# Side-chain replacements in a minibinder against a beta-glucanase

The target is a beta-glucanase from Gammaproteobacteria.

Target sequence: MNKILTFFATALLAIGCSSTLSPQAPATQAPAVLDYGDHTSQTLTTNAWKALIAGNYEHAIKYTEKCAELYEDRARAMQASLKAKAHIDKVHDYWALNDVGTSYFIKGEALTKLGKKNEAVAAYKVVRDELFYAQAWDPKGWFWSPADAAYPKINALSGDF

Starting binder sequence: MSREERKEMLKEYLKSMLRRAKEENGIDPDSENAEDFIEFLYEMFEEEGLVTYEDLREIFEEV

Backbone model:
Amino acid sequence: MNKILTFFATALLAIGCSSTLSPQAPATQAPAVLDYGDHTSQTLTTNAWKALIAGNYEHAIKYTEKCAELYEDRARAMQASLKAKAHIDKVHDYWALNDVGTSYFIKGEALTKLGKKNEAVAAYKVVRDELFYAQAWDPKGWFWSPADAAYPKINALSGDF
Amino acid sequence: MSREERKEMLKEYLKSMLRRAKEENGIDPDSENAEDFIEFLYEMFEEEGLVTYEDLREIFEEV
């Protein structure tokens, strides 16, 4: 945990220990390794959303890529097992499908913000075309389909038809 | 594709999503969370500048 940057700066103003030759034992100048937490698909997807909202687009992408690395095979098996979107009382049985599909949507969002149009389209197309039974829960009280949302996102990036 | 054509295409996708919200989540204009859902869609697509919050409200009332 890299809490040192925030609290250390505050302590420096108050203490005046300016004569110290080696002021910091874990002197990490920048975060070198992203924290993937417990590596669950839920944590990775949640952290991808937080990074996207914070404007940390490369971090959002890394979280989504880790989620796909660990869970995409399971997500694809779940997708293949369905003939329609899961009924509302069974949606959570398809946790890998839901989280990997959502991660590809987030990746599309982050790549769009970085100006990487072709890569964003490719990410959106995975959820639109291959993981289209994924369902995401909004805490305000509904499920939504990242695949459905990907359609207009792809059209906006592809330009005139 | 002109800006007007892009606007109409986006409206058609939004119409489809709003219709499915009614059918699958039971959210219609009279629902307690209807304004939250409209805001959700608006925020998702506002960056393009093609549709307004009122456009979404009008579409929702039509589906």

All structures here are computational predictions, and every outcome is calculated from the modelled interface rather than measured.

1. What does Asp36→Pro do in the binder's second helix? Predicted binding is greatly reduced. Proline still lies against target Lys140 and Trp142, but the binder loses its salt bridges from Glu24 to target Lys85 and from Glu47 to target Lys113, and new contacts elsewhere do not compensate. Proline cannot donate a backbone hydrogen bond, so it may distort the helix. The starting design remains the baseline.

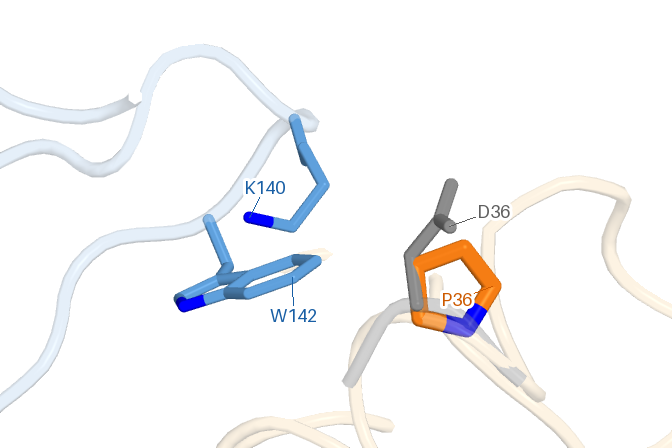
Asp36→Pro beside target Lys140 and Trp142, with the old side chain gray, the new one orange and target residues blue. Here and below, any dashes link polar atoms that lie close in one sampled model; the text follows the consensus of the predictions, so the two can differ.

2. Does Ser2→Ala, in the binder's opening loop, make a difference? Predicted binding is essentially unchanged. Neither residue holds a steady contact with the target, which probably explains the indifference, although binder Leu10 slips off target Pro152. Serine stays.

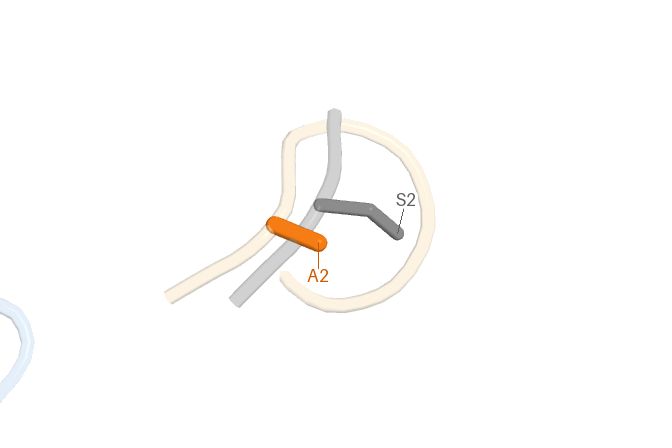
Ser2→Ala, with the old binder laid onto the new pose and no target residue near enough to draw.

3. How does the combination Met1→Glu/Glu24→Val/Met44→Ile fare? It performs about as well as the baseline in silico. Position 1 lets go of target Phe161, and Val24 trades the Lys85 salt bridge for a glancing touch on target Ile88. Met44 lay against target Phe105 and Trp144 and made a backbone hydrogen bond to Lys153, whereas isoleucine meets Ala149. The binder shifts, so gains and losses may cancel. None of these replacements is kept.

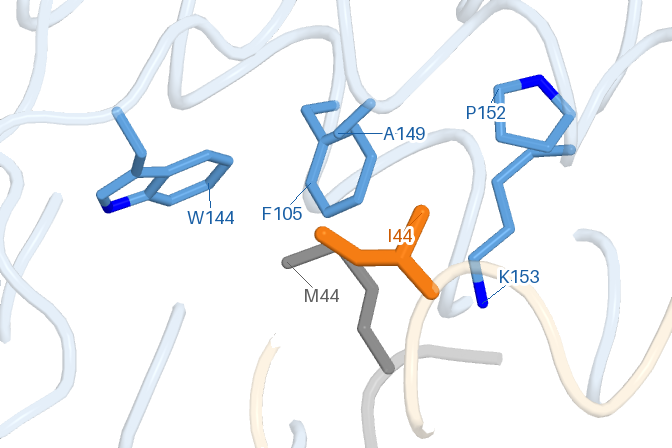
Met44→Ile among target Phe105, Trp144, Ala149, Pro152 and Lys153.

4. What follows from Phe45→Pro in the second helix? This variant is expected to be a much weaker binder. The phenylalanine ring rested on target Ala149, Pro152 and Lys153, and with proline the binder cannot be placed reliably at all. Losing a large hydrophobic side chain and disrupting the helix are both plausible causes. The baseline stands.

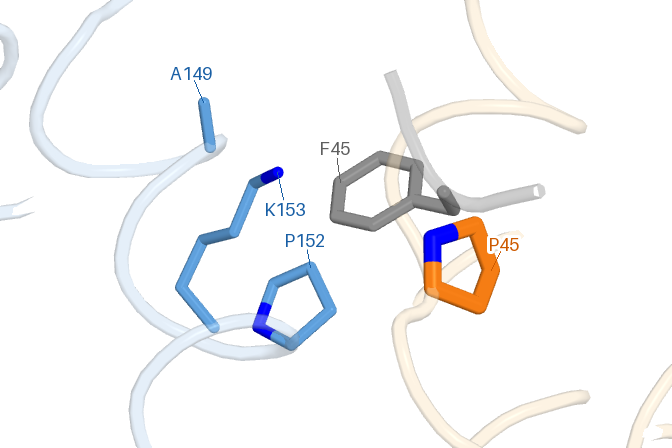
Position 45 in Phe45→Pro, with target Ala149, Pro152 and Lys153.

5. What happens when Glu48→Gln removes a charge late in that helix? Predicted binding is sharply reduced. Glutamine keeps the contact with target Ala156 and adds one with Pro152, including a hydrogen bond to its backbone. Meanwhile binder Tyr13 moves from Pro152 to target Asp148, and the Glu24 salt bridge and Met44 backbone hydrogen bond disappear. This rearrangement may be the cost, though the contacts do not clearly explain so large a drop. The replacement is discarded.

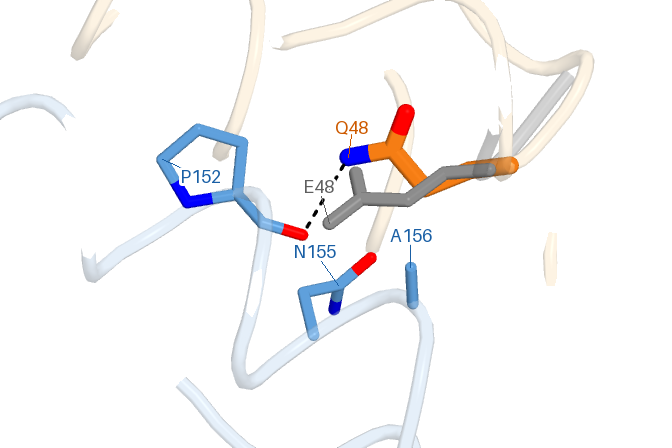
Glu48→Gln near target Pro152, Asn155 and Ala156, with the old binder laid onto the new pose.

6. What is the effect of Arg20→Asn in the first helix? Predicted binding is improved. Arginine formed a salt bridge with target Asp148, but also brought its positive charge close to target Lys85. The shorter, neutral asparagine only brushes Asp148, and binder Asn33 gains a hydrogen bond to the backbone of target Lys140. Relief from repulsion may be worth more here than the salt bridge. This variant becomes the baseline.

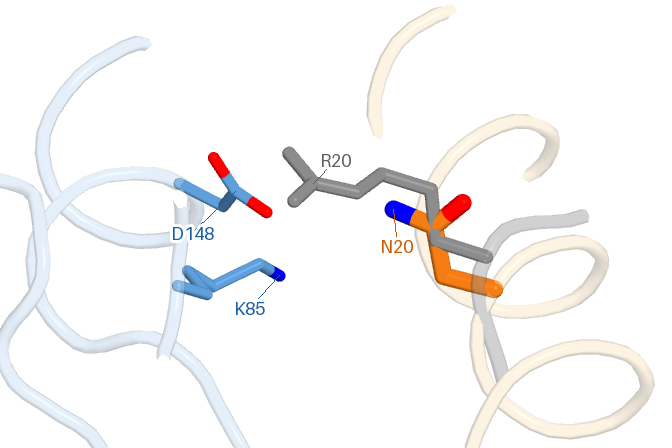
Arg20→Asn with target Lys85 and Asp148.

7. With Asn20 in place, how does Asn33→Lys compare? It outperforms the baseline in silico. Both residues touch target Trp142, but the hydrogen bond moves from the backbone of target Lys140 to that of Gly141. Lysine's longer chain may reach the backbone more comfortably while lying along the tryptophan ring. Lys33 joins Asn20 in the baseline.

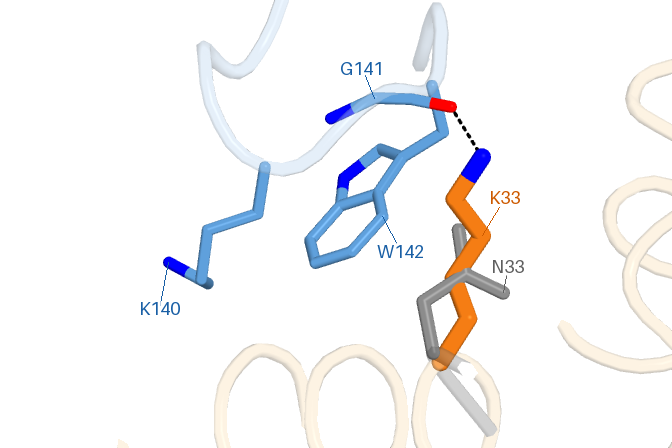
Asn33→Lys beside target Lys140, Gly141 and Trp142.

8. What comes of exchanging one hydrophobic residue for another with Phe40→Leu? The variant underperforms by a wide margin in silico. From the middle of the second helix, phenylalanine spans target Trp142 and Trp144, while leucine reaches only Trp142. Hydrophobic character alone seems insufficient without the reach to cover both rings. Phe40 is retained.

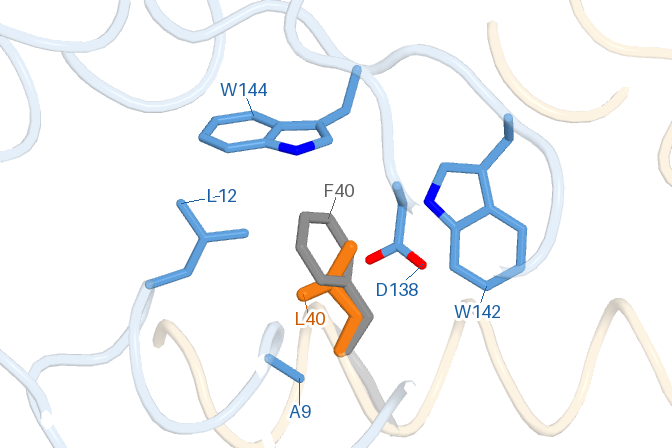
Phe40→Leu near target Asp138, Trp142 and Trp144, with the old binder laid onto the new pose.

9. Where does Leu10→Met/Phe40→Gln/Glu48→Gln lead? The result is expected to be a far weaker binder. Met10 keeps target Pro152 and adds Phe161, and Gln48 sits more fully against target Ala156. Polar Gln40 holds Trp142 and meets target Phe7, but loses Trp144. That loss echoes Leu40, although Gln48 was also harmful alone on the starting design, so the blame cannot be assigned. The baseline is unaltered.

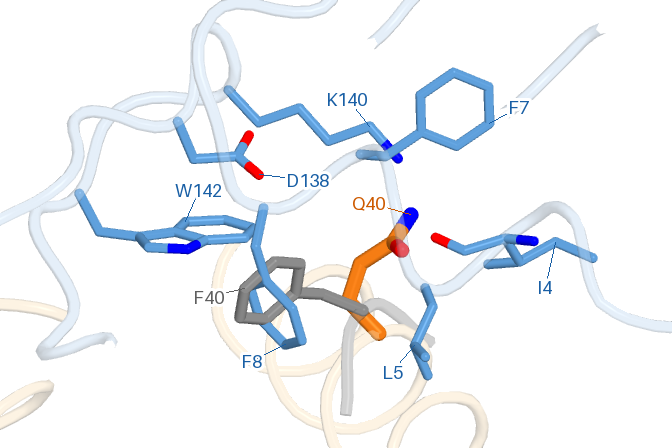
Phe40→Gln with target residues including Phe7, Asp138, Lys140 and Trp142.

10. What does Tyr13→Arg bring to the first helix? Predicted binding is heavily reduced. Tyrosine lies against target Tyr151 and Pro152. Arginine keeps Tyr151 and forms a salt bridge with target Asp148, but leaves Pro152, and binder Glu48 pairs with target Lys153. Aromatic rings sit well against proline, and the new charge pairs apparently cannot replace that fit. Tyrosine stays.

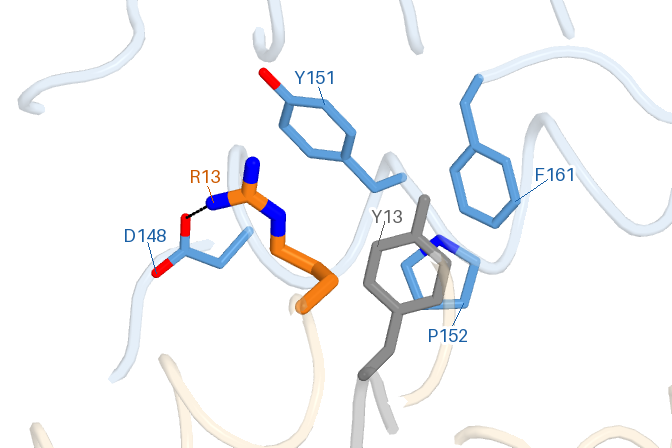
Tyr13→Arg among target Asp148, Tyr151, Pro152 and Phe161.

11. How does the binder respond to Glu24→Ile/Asp36→Asn/Phe37→Leu? It strongly underperforms in silico. Ile24 gives up the Lys85 salt bridge and finds no steady partner, while Asn36 still touches target Lys140 and Trp142, and Leu37 still touches Trp142. The contacts explain little, since variant 3 lost the same bridge without a net penalty. Poorer coverage of Trp142 by leucine is possible but is not isolated. The set is dropped.

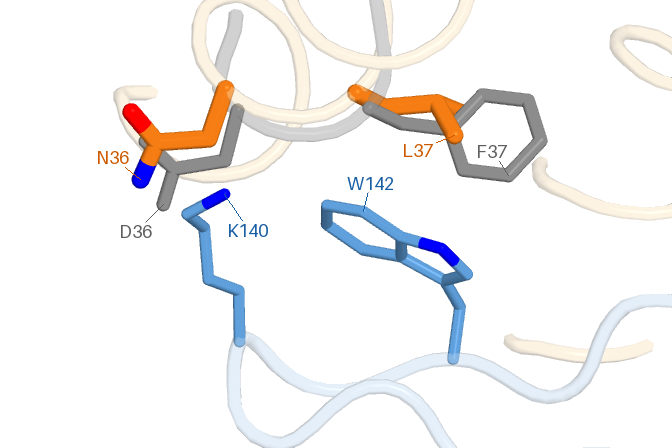
Asp36→Asn and Phe37→Leu beside target Lys140 and Trp142.

12. What about Asn25→Leu, at the end of the first helix? Predicted binding is reduced by a large margin. Asparagine rests against target Trp142 and hydrogen-bonds to the backbone of Phe143. Leucine's side chain cannot make that bond and only grazes the tryptophan. The binder shifts, with its Ile27 leaving Trp142 and its Tyr13 leaving target Tyr151, which suggests that the polar anchor helps set the whole orientation. Asn25 remains.

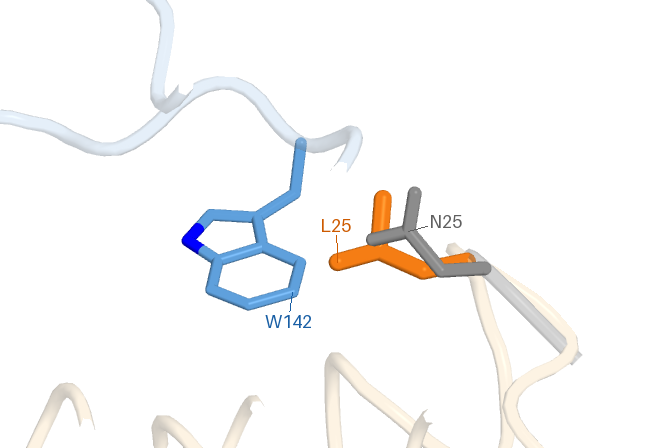
Asn25→Leu next to target Trp142, with the old binder laid onto the new pose.

13. How does Glu24→Pro/Phe37→Tyr/Phe40→Met compare with the baseline? It is expected to be a weaker binder. Pro24 loses the Lys85 salt bridge and just skims target Ile88. Tyr37 stays on target Trp142, and Met40 reaches both Trp142 and Trp144. Keeping Trp144 may be why the decline is milder than with Leu40 or Gln40, but its cause could be the helical proline or either other replacement. None is adopted.

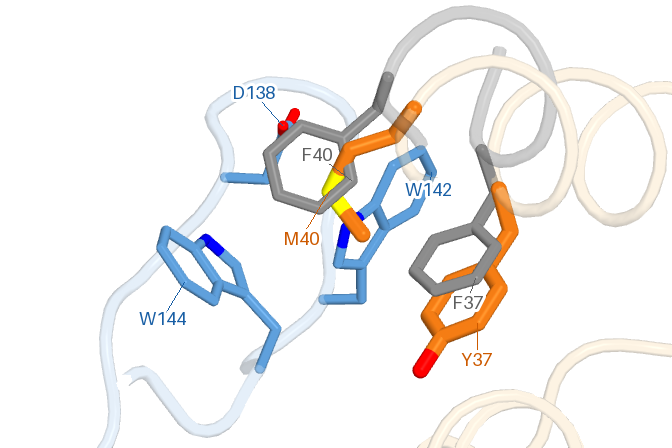
Phe40→Met and Phe37→Tyr with target Asp138, Trp142 and Trp144.

14. What results from Phe45→Tyr/Glu46→Lys/Glu48→Phe, late in the second helix? Predicted binding is improved. Tyr45 keeps the ring against target Pro152 and Lys153 and adds a hydrogen bond to the backbone of Ala149. Where Glu48 hardly reached target Ala156, phenylalanine spreads across Pro152, Lys153, Ala156 and Phe161, and binder Leu10 also gains Phe161. Position 46 has no steady contact before or after. Fuller burial of this largely nonpolar patch and the new hydrogen bond are plausible contributors, though no replacement is tested separately. All three enter the baseline.

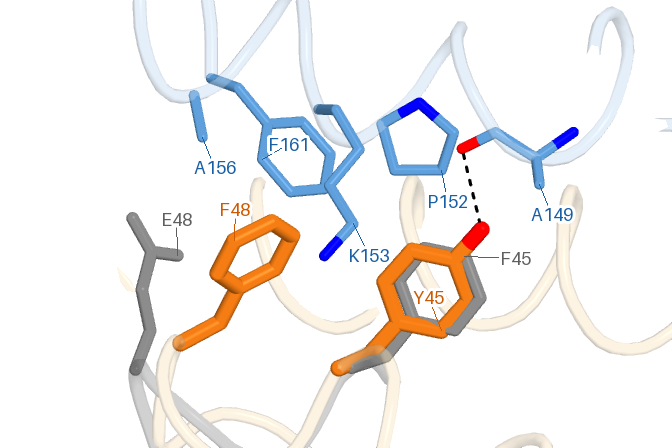
Phe45→Tyr and Glu48→Phe with target Ala149, Pro152, Lys153, Ala156 and Phe161, the old binder laid onto the new pose.

15. On this baseline, what does the smaller ring of Tyr13→His do? It underperforms in silico. Tyr13 by now also hydrogen-bonds to target Asn155. Histidine keeps Tyr151 and Pro152 but loses that bond, making one to the backbone of target Asp148 instead. The binder shifts and its Phe48 leaves Pro152 and Phe161, so tyrosine's length may help hold the neighbouring contacts in place. Histidine is not kept.

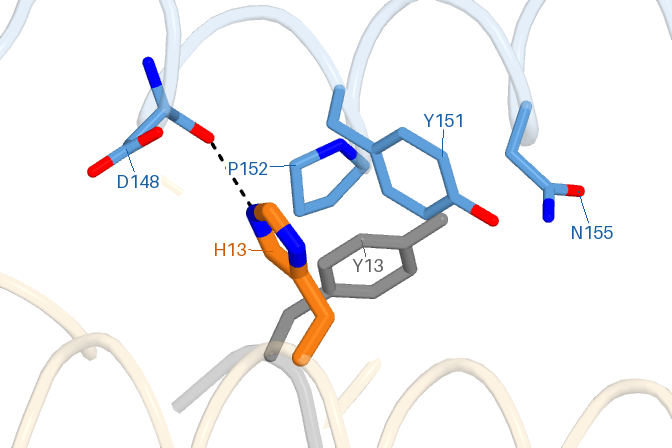
Tyr13→His among target Asp148, Tyr151, Pro152 and Asn155.

16. How does Tyr13→Arg fare now that Tyr45, Lys46 and Phe48 are present? It is again expected to be a much weaker binder. Arginine pairs with target Asp148 and touches Tyr151, but forfeits Pro152 and the Asn155 hydrogen bond. As the binder shifts, its Met17, Asp36 and Met44 lose target Pro152, Lys140 and Phe105, respectively. The milder loss with histidine fits a preference for a ring against Pro152. Tyr13 is retained.

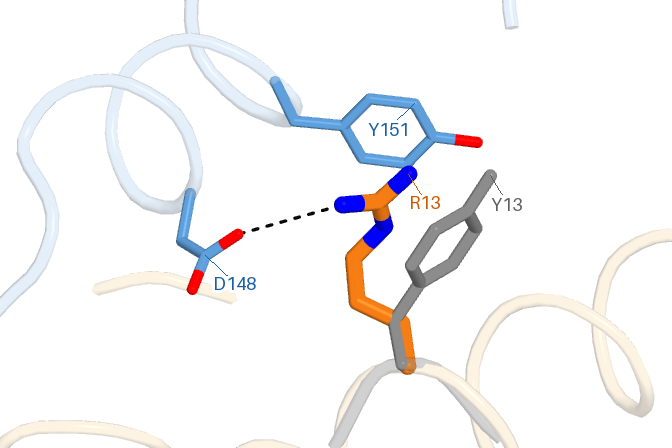
Tyr13→Arg with target Asp148 and Tyr151, the old binder laid onto the new pose.

The best design overall is variant 14, which carries Arg20→Asn/Asn33→Lys/Phe45→Tyr/Glu46→Lys/Glu48→Phe. It has a confidently modelled interface and is expected to be a much stronger binder than the starting design.

Final binder sequence: MSREERKEMLKEYLKSMLRNAKEENGIDPDSEKAEDFIEFLYEMYKEFGLVTYEDLREIFEEV

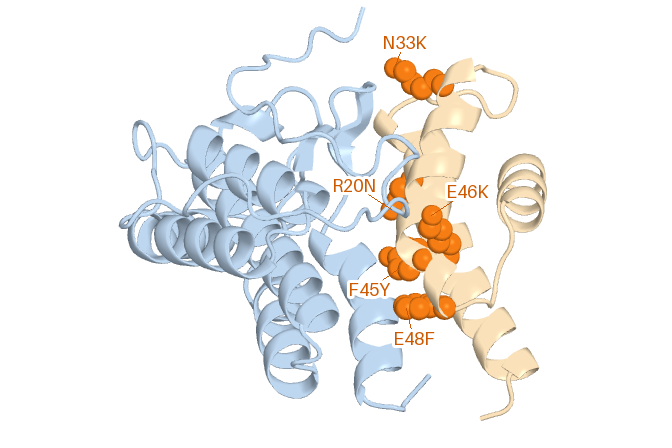
The whole final complex, with the target pale blue, the binder pale orange and side chains that differ from the start as orange spheres.

The predictions favor a binder that covers two patches of this target. At the strand residues Trp142 and Trp144, they favor phenylalanine at binder position 40 to span both rings, with Ile27, Asp36 and Phe37 gathered around Trp142. Asn25 and Lys33 border this patch with hydrogen bonds to the target backbone.

Around target Tyr151, Pro152, Lys153, Ala156 and nearby Phe161, they favor aromatic side chains: tyrosine at binder position 13 and, as tested together, tyrosine at 45 and phenylalanine at 48. Binder Leu10 and Met17 add nonpolar support here, while Met44 links the patches and Glu47 pairs with target Lys113.

Near target Lys85, short, neutral asparagine is preferred to arginine at binder position 20. The predictions argue against proline at 36 or 45, leucine at 25 or 40, glutamine at 48, and giving up the ring at 13 for a salt bridge to target Asp148.